User: The target is a DUF3168 domain-containing protein from Streptomyces.

Target sequence: MDGRVVALGTQATIISGTARSCGLGAIPLSTATPTGAALPYTVLYDLGQIPSGAPFGDPASEAAVLVQVTSYASTADIALATADKVRRAFLQRNAADTDWAFPITLTGYKVIGRESDREDGLGLSGSNYSYVQRFKLHVSTSS

Starting binder: SAKERRKAEEHRVLLRVAAEVEKEMGVQFSKEEIAIAAGASEGYAKNNPKASLKAFGKMLRMVFLALARNQ

Expert: All structures and binding effects here are inferred by computation, not observed in experiments.

User: After the binder mutations p.Tyr44Leu and p.Asn70Gln, does binding go down?

Expert: Yes, predicted binding goes down, so the starting design remains the reference, the best so far. On binder helix 2, Tyr44 rests against target Ser16, whereas the smaller Leu44 meets Ala12. On helix 3, Gln70 still touches target Leu24 but lacks Asn70's contact with target Leu8 and hydrogen bond to Gln11.

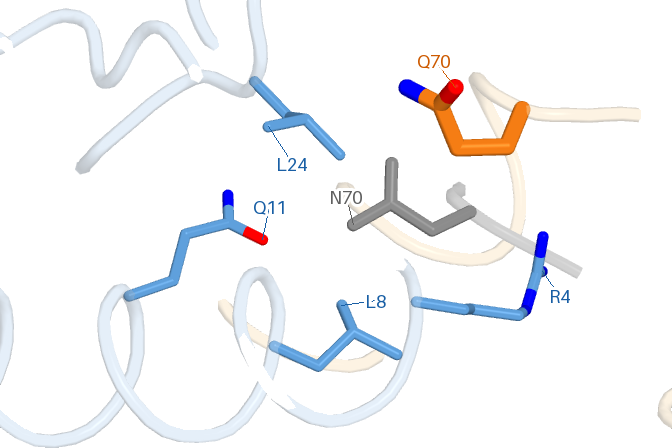
The p.Asn70Gln site, with the old side chain gray, the new one orange, and target Arg4, Leu8, Gln11 and Leu24 blue. Throughout, dashed lines are the polar contacts of just the one model drawn; a bond that most other predictions lack is treated as absent in the text.

User: Does the p.Asn47Val, p.Gln71Tyr mutant bind more tightly or more loosely than the reference?

Expert: Far more loosely, by prediction. Binder Asn47, on helix 2, hydrogen-bonds to the backbone of target Ala101. Valine keeps the contact with target Phe102, but its nonpolar side chain cannot make that bond, a plausible cause. Binder loop position 71 only grazes target Arg4 either way.

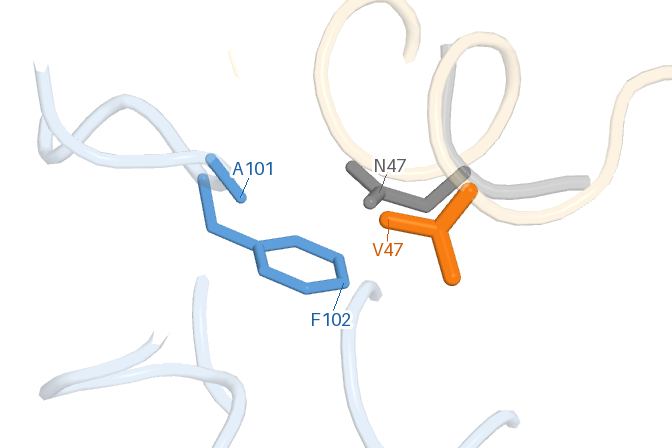
The p.Asn47Val site beside target Ala101 and Phe102.

User: Would p.Tyr44Phe with p.Asn70Gln bind less well than the reference?

Expert: No, it is predicted to bind better and becomes the reference. Binder Phe44 makes a backbone hydrogen bond to target Ser16. Binder Gln70 gives up the bond to target Gln11, gains a backbone bond to Arg4, and retains contact with Leu8 and Leu24. Only position 44 separates this from the first mutant, so phenylalanine outperforms leucine, perhaps because a flat ring fits better against the target helix.

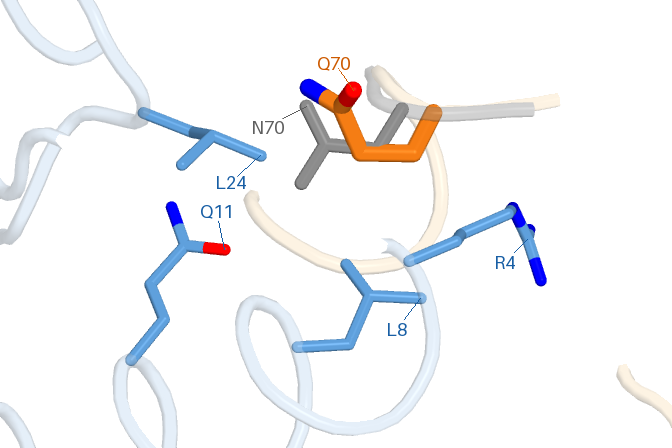
The p.Asn70Gln site among target Arg4, Leu8, Gln11 and Leu24.

User: True or false: p.Phe44Met with p.Val63Ile makes the binder weaker.

Expert: True, it becomes much weaker in the model. Binder Met44 loses the backbone bond and hardly reaches target Ser16. On helix 3, isoleucine touches target Ala12 and Ile15 just as valine does. Losing the ring, adding bulk at 63, or both may be responsible.

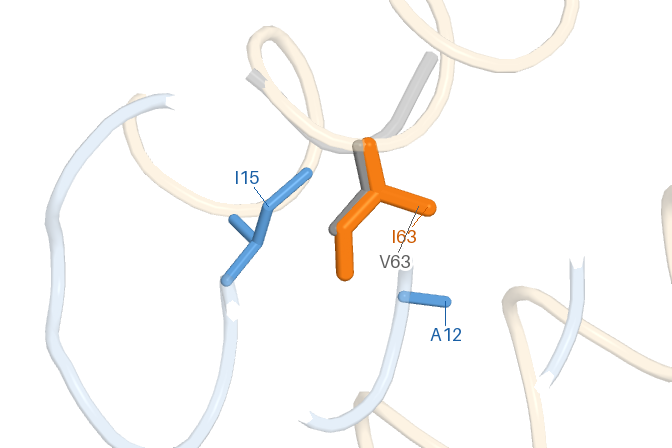
The p.Val63Ile site with target Ala12 and Ile15.

User: After p.Arg61Met and p.Gln71Trp, does binding fall?

Expert: Yes, predicted binding falls sharply. Binder Arg61, on helix 3, touches and hydrogen-bonds to target Thr31; methionine keeps only the touch. Binder Trp71 finds no lasting contact. The lost polar bond may matter, though neither mutation is isolated.

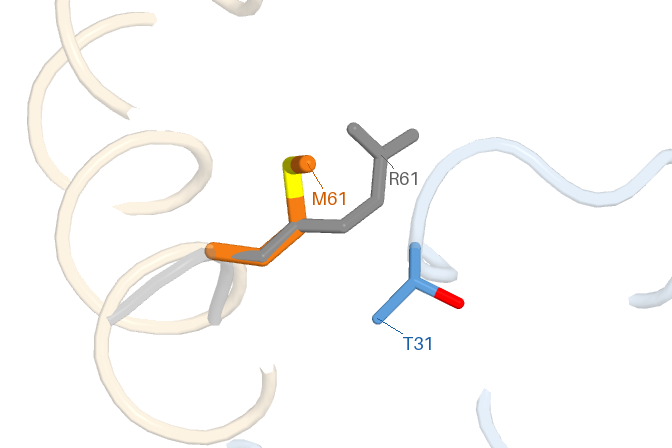
The p.Arg61Met site next to target Thr31.

User: Is binding tighter or looser with p.Ile36Glu and p.Leu67Ser?

Expert: Much looser, the prediction says. In the reference, binder Ile36 on helix 2 and Leu67 on helix 3 both lean on target Leu8. The mutant cannot be placed reliably, so its contacts are unknown, but polar replacements probably dismantle this hydrophobic cluster.

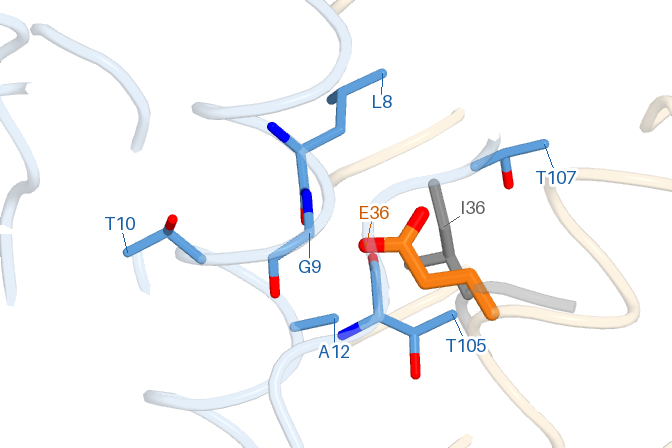
The p.Ile36Glu site, overlaid on the reference pose, near target Leu8, Gly9 and Ala12.

User: Would p.Ile36Trp with p.Leu67Gln bind less well?

Expert: Yes, it is expected to bind far less well, again with no dependable pose. Tryptophan is hydrophobic but much bulkier than isoleucine, and glutamine is polar. The patch around target Leu8 may be selective for both size and greasiness.

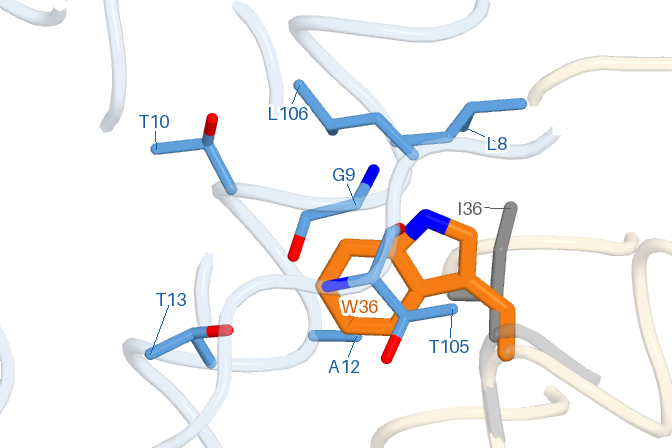
The p.Ile36Trp site, superimposed on the reference pose, near target Leu8, Ala12 and Thr105.

User: True or false: p.Gly43Ala with p.Gln70Arg weakens binding.

Expert: True, computed binding is far weaker, and no trustworthy arrangement emerges. Binder Gly43, on helix 2, skims target Ser16 and the Ala101 to Pro103 loop, where even a methyl group might not fit. Arginine at binder position 70 could also repel target Arg4.

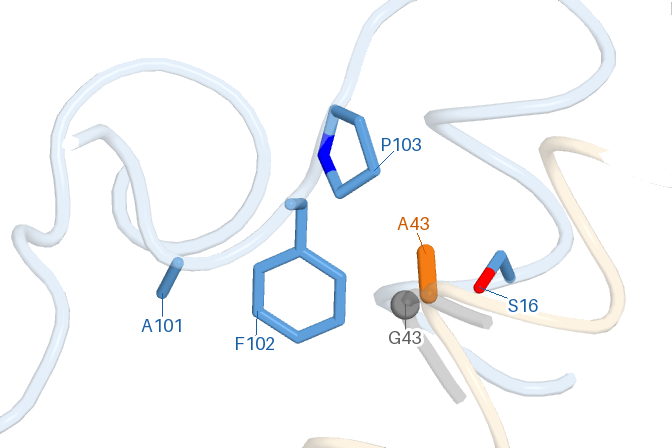
The p.Gly43Ala site facing target Ser16, Ala101, Phe102 and Pro103.

User: Does binding drop after p.Ala40Glu and p.Phe44Tyr?

Expert: Yes, modelled binding drops steeply, leaving the pose uncertain. Binder Ala40, on helix 2, nestles against target Ala12 and makes a backbone bond to Ser16. The starting binder accommodates Tyr44, so the likelier problem is a long, charged glutamate where the helices meet closely.

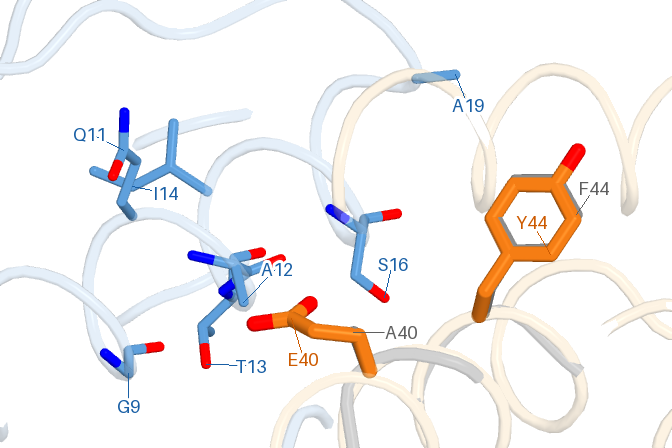
The p.Ala40Glu and p.Phe44Tyr sites, overlaid on the reference pose, with target Ala12, Thr13 and Ser16.

User: Does the p.Phe56Leu, p.Ala66Glu mutant hold the target more tightly or more loosely?

Expert: More tightly, by prediction, and both helix 3 mutations join the reference. Binder Ala66 simply touches target Gln11. Glutamate hydrogen-bonds to it and to the backbone of target Leu29, while reaching Cys22 and Pro28. Its length and hydrogen-bond-accepting carboxylate probably explain the gain, since binder position 56 has no stable target contact before or after, though an indirect contribution remains possible.

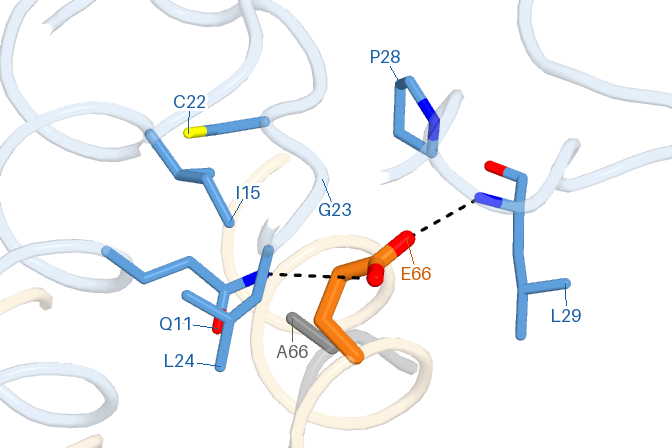
The p.Ala66Glu site among target Gln11, Cys22, Pro28 and Leu29.

User: Would p.Glu42Gln with p.Leu65Val bind less well than this reference?

Expert: No, it is predicted to bind about as well, and the reference stands. Binder position 42, on helix 2, only brushes target Pro103, charged or not. On helix 3, position 65 trades target Thr31 for Leu29. Both look like tolerant edge positions.

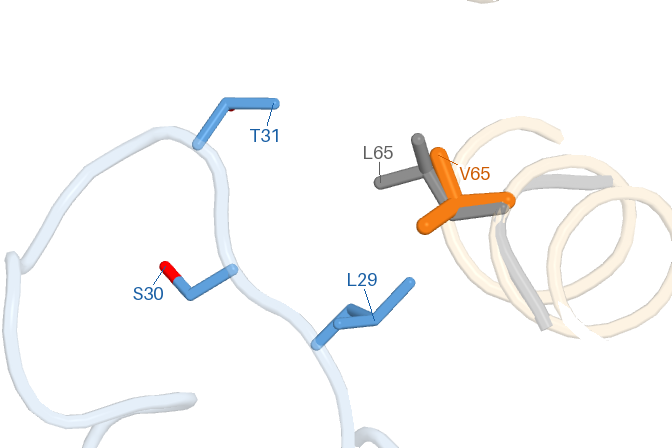
The p.Leu65Val site beside target Leu29, Ser30 and Thr31.

User: True or false: p.Ala35Gln with p.Leu65Gln gives a weaker binder.

Expert: False; predicted binding barely shifts, and neither mutation is kept. Binder Gln35, on helix 2, hydrogen-bonds to target Thr107, which alanine scarcely reaches, while binder Gln65 loses most of the contact with target Thr31. These effects may cancel, or both may be small.

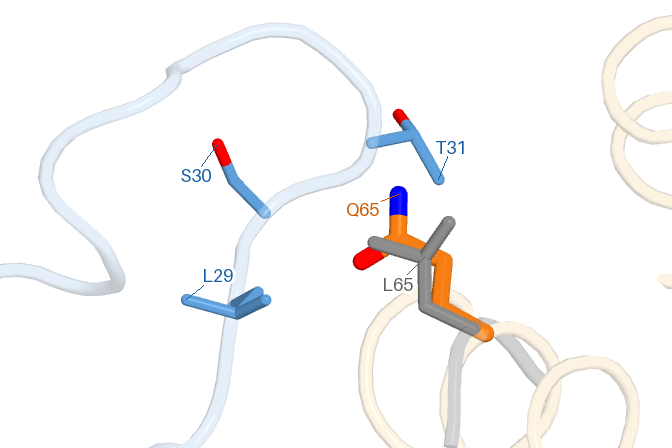
The p.Leu65Gln site with target Leu29, Ser30 and Thr31.

User: After p.Ala40Leu and p.Leu65Ala, does binding go down?

Expert: Yes, far down in the prediction, with no reliable placement. Binder position 65 tolerates other substitutions, so suspicion falls on Leu40. Together with the Glu40 mutant, this suggests that space opposite target Ala12 is limited, whatever the charge.

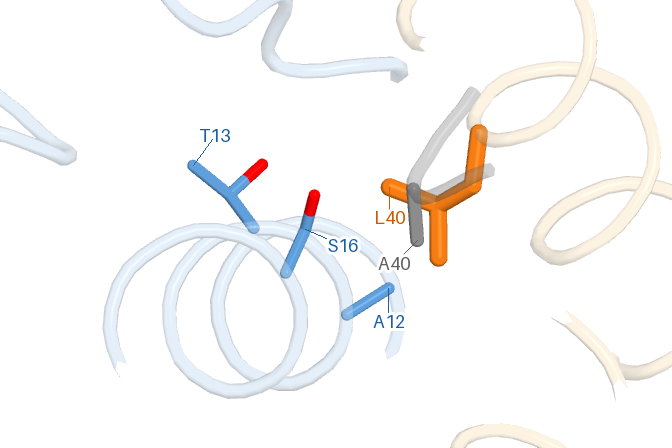
The p.Ala40Leu site facing target Ala12, Thr13 and Ser16.

User: Do p.Val63Phe and p.Arg69Ile tighten or loosen binding?

Expert: They loosen it greatly in the model. Binder Arg69, on helix 3, hydrogen-bonds to the backbone of target Ile27 and lies along Pro28 and Leu29; isoleucine retains only the Leu29 contact. Binder Phe63 still meets target Ala12 and Ile15, but binder Glu66 loses its hold on target Gln11. Crowding and the missing arginine bond could both contribute.

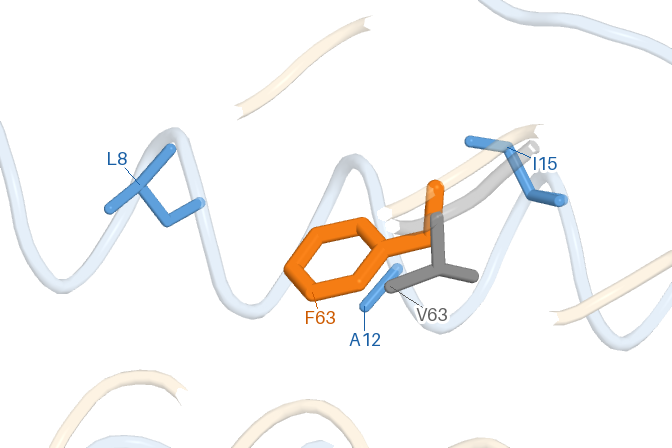
The p.Val63Phe site near target Leu8, Ala12 and Ile15.

User: Would the p.Ala35Glu, p.Gly39His mutant bind less well?

Expert: No, about as well by prediction, so the reference is unchanged. Where glycine hardly touches, binder His39 on helix 2 contacts target Pro103 and hydrogen-bonds to Thr105. However, binder Glu35 has no steady partner, and binder Ile36 leaves target Leu8 and Gly9 for Thr105. New contacts seem to come at the expense of old ones.

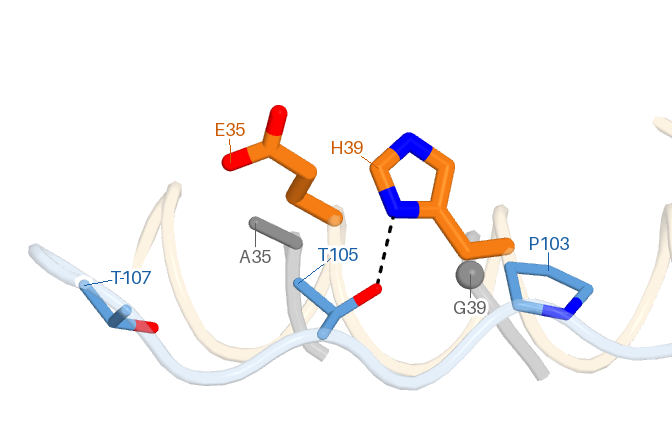
The p.Gly39His and p.Ala35Glu sites along target Pro103, Thr105 and Thr107.

User: True or false: p.Ala40Leu with p.Glu66Asp weakens the binder.

Expert: True, it is computed to be much weaker, and its pose is unresolved. The shorter aspartate might not bridge target Gln11 and Leu29. But binder Leu40 also appears in another poorly faring mutant, so this says little about aspartate itself.

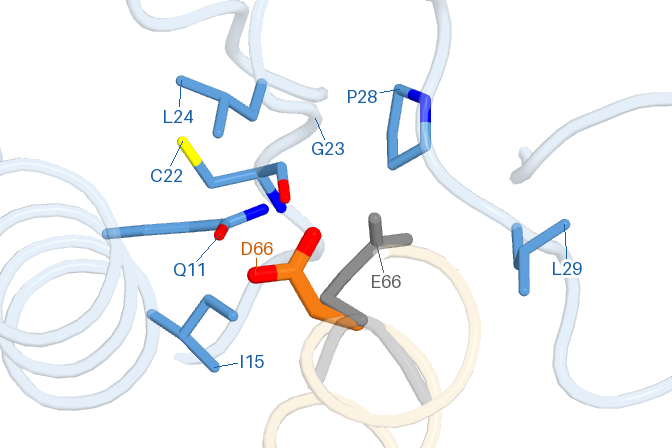
The p.Glu66Asp site, laid over the reference pose, with target Gln11, Cys22, Pro28 and Leu29.

User: Does binding decline after p.Phe44Gln and p.Val63Trp?

Expert: Yes, predicted binding declines greatly, and the binder shifts on the target. Its Trp63 meets target Leu8 and Gln11 instead of Ala12 and Ile15. Its Gln44 touches target Ala12 and bonds to the Pro103 backbone rather than Ser16, while its Ala40 loses target Ala12. The large indole may pry the helices out of register, though the loss of Phe44 could matter too.

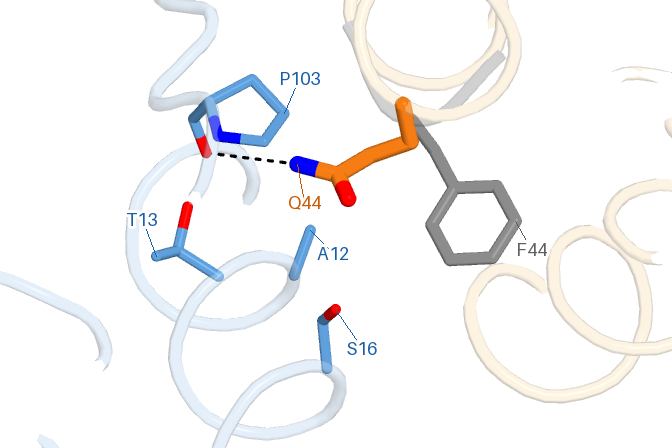
The p.Phe44Gln site, with the old binder laid onto the new pose, near target Ala12, Ser16 and Pro103.

User: Is the p.Glu66Phe, p.Arg69Asn mutant tighter or looser than the reference?

Expert: Looser, according to the prediction. Binder Phe66 lies against target Leu8, Gln11 and Ile15 but cannot make glutamate's hydrogen bonds. Binder Asn69 loses the bond to target Ile27 and only grazes Leu29. The salt bridge from binder Glu33 to target Arg4 also disappears. Added hydrophobic contact apparently does not repay these polar losses.

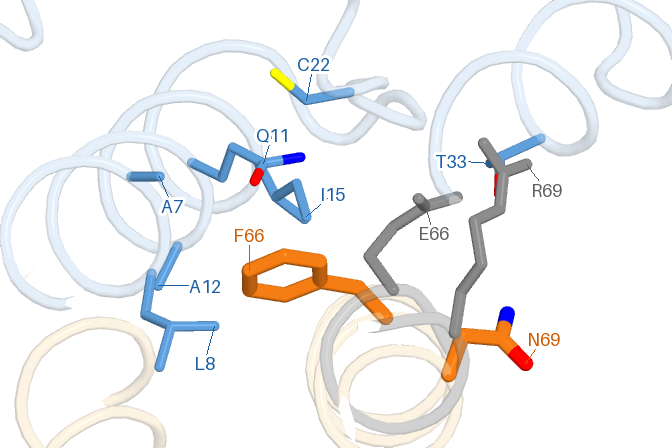
The p.Glu66Phe and p.Arg69Asn sites with target Leu8, Gln11 and Ile15.

User: Which design is best overall?

Expert: The one carrying p.Tyr44Phe, p.Phe56Leu, p.Ala66Glu and p.Asn70Gln. It is predicted to bind far better than the start, with a confidently modelled interface.

Final binder: SAKERRKAEEHRVLLRVAAEVEKEMGVQFSKEEIAIAAGASEGFAKNNPKASLKALGKMLRMVFLELARQQ

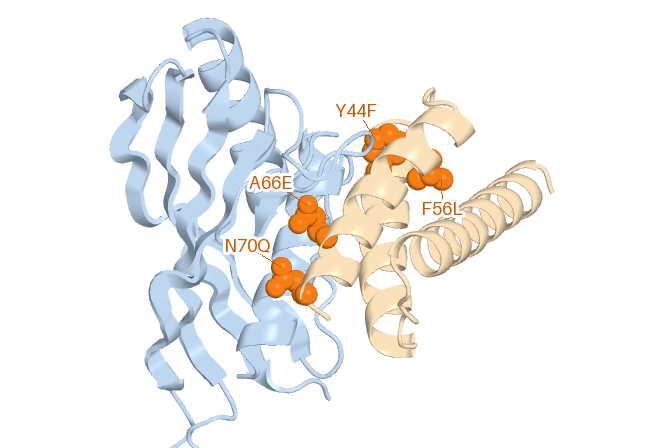
The whole final complex, with the target pale blue, the binder pale orange and the side chains that differ from the start as orange spheres.

User: What does this target want from a binder?

Expert: The predictions favor a snug hydrophobic center: binder Ile36 and Leu67 on target Leu8, binder Ala40 and Val63 on target Ala12, and binder Met59 and Met62 on target Ile15. Near target Ser16, they favor glycine at binder position 43 and phenylalanine at 44, while binder Gln70 covers target Leu8 and Leu24.

Around that center, they favor polar side chains that reach the backbone of target loops: binder Asn47, Arg61, Glu66 and Arg69 bond to target Ala101, Thr31, Leu29 and Ile27, respectively. Binder Glu66 also engages target Gln11, and binder Glu32 and Glu33 meet target Thr107 and Arg4. Binder positions 35, 39, 42 and 65 accept the changes tried without clear gain.

Because the mutations come in pairs, most single-position lessons are inferences. Still, the predictions argue against extra bulk at binder positions 40, 43 and 63, polar residues at 36 and 67, and exchanging the loop-binding side chains for ones that cannot make the same hydrogen bonds.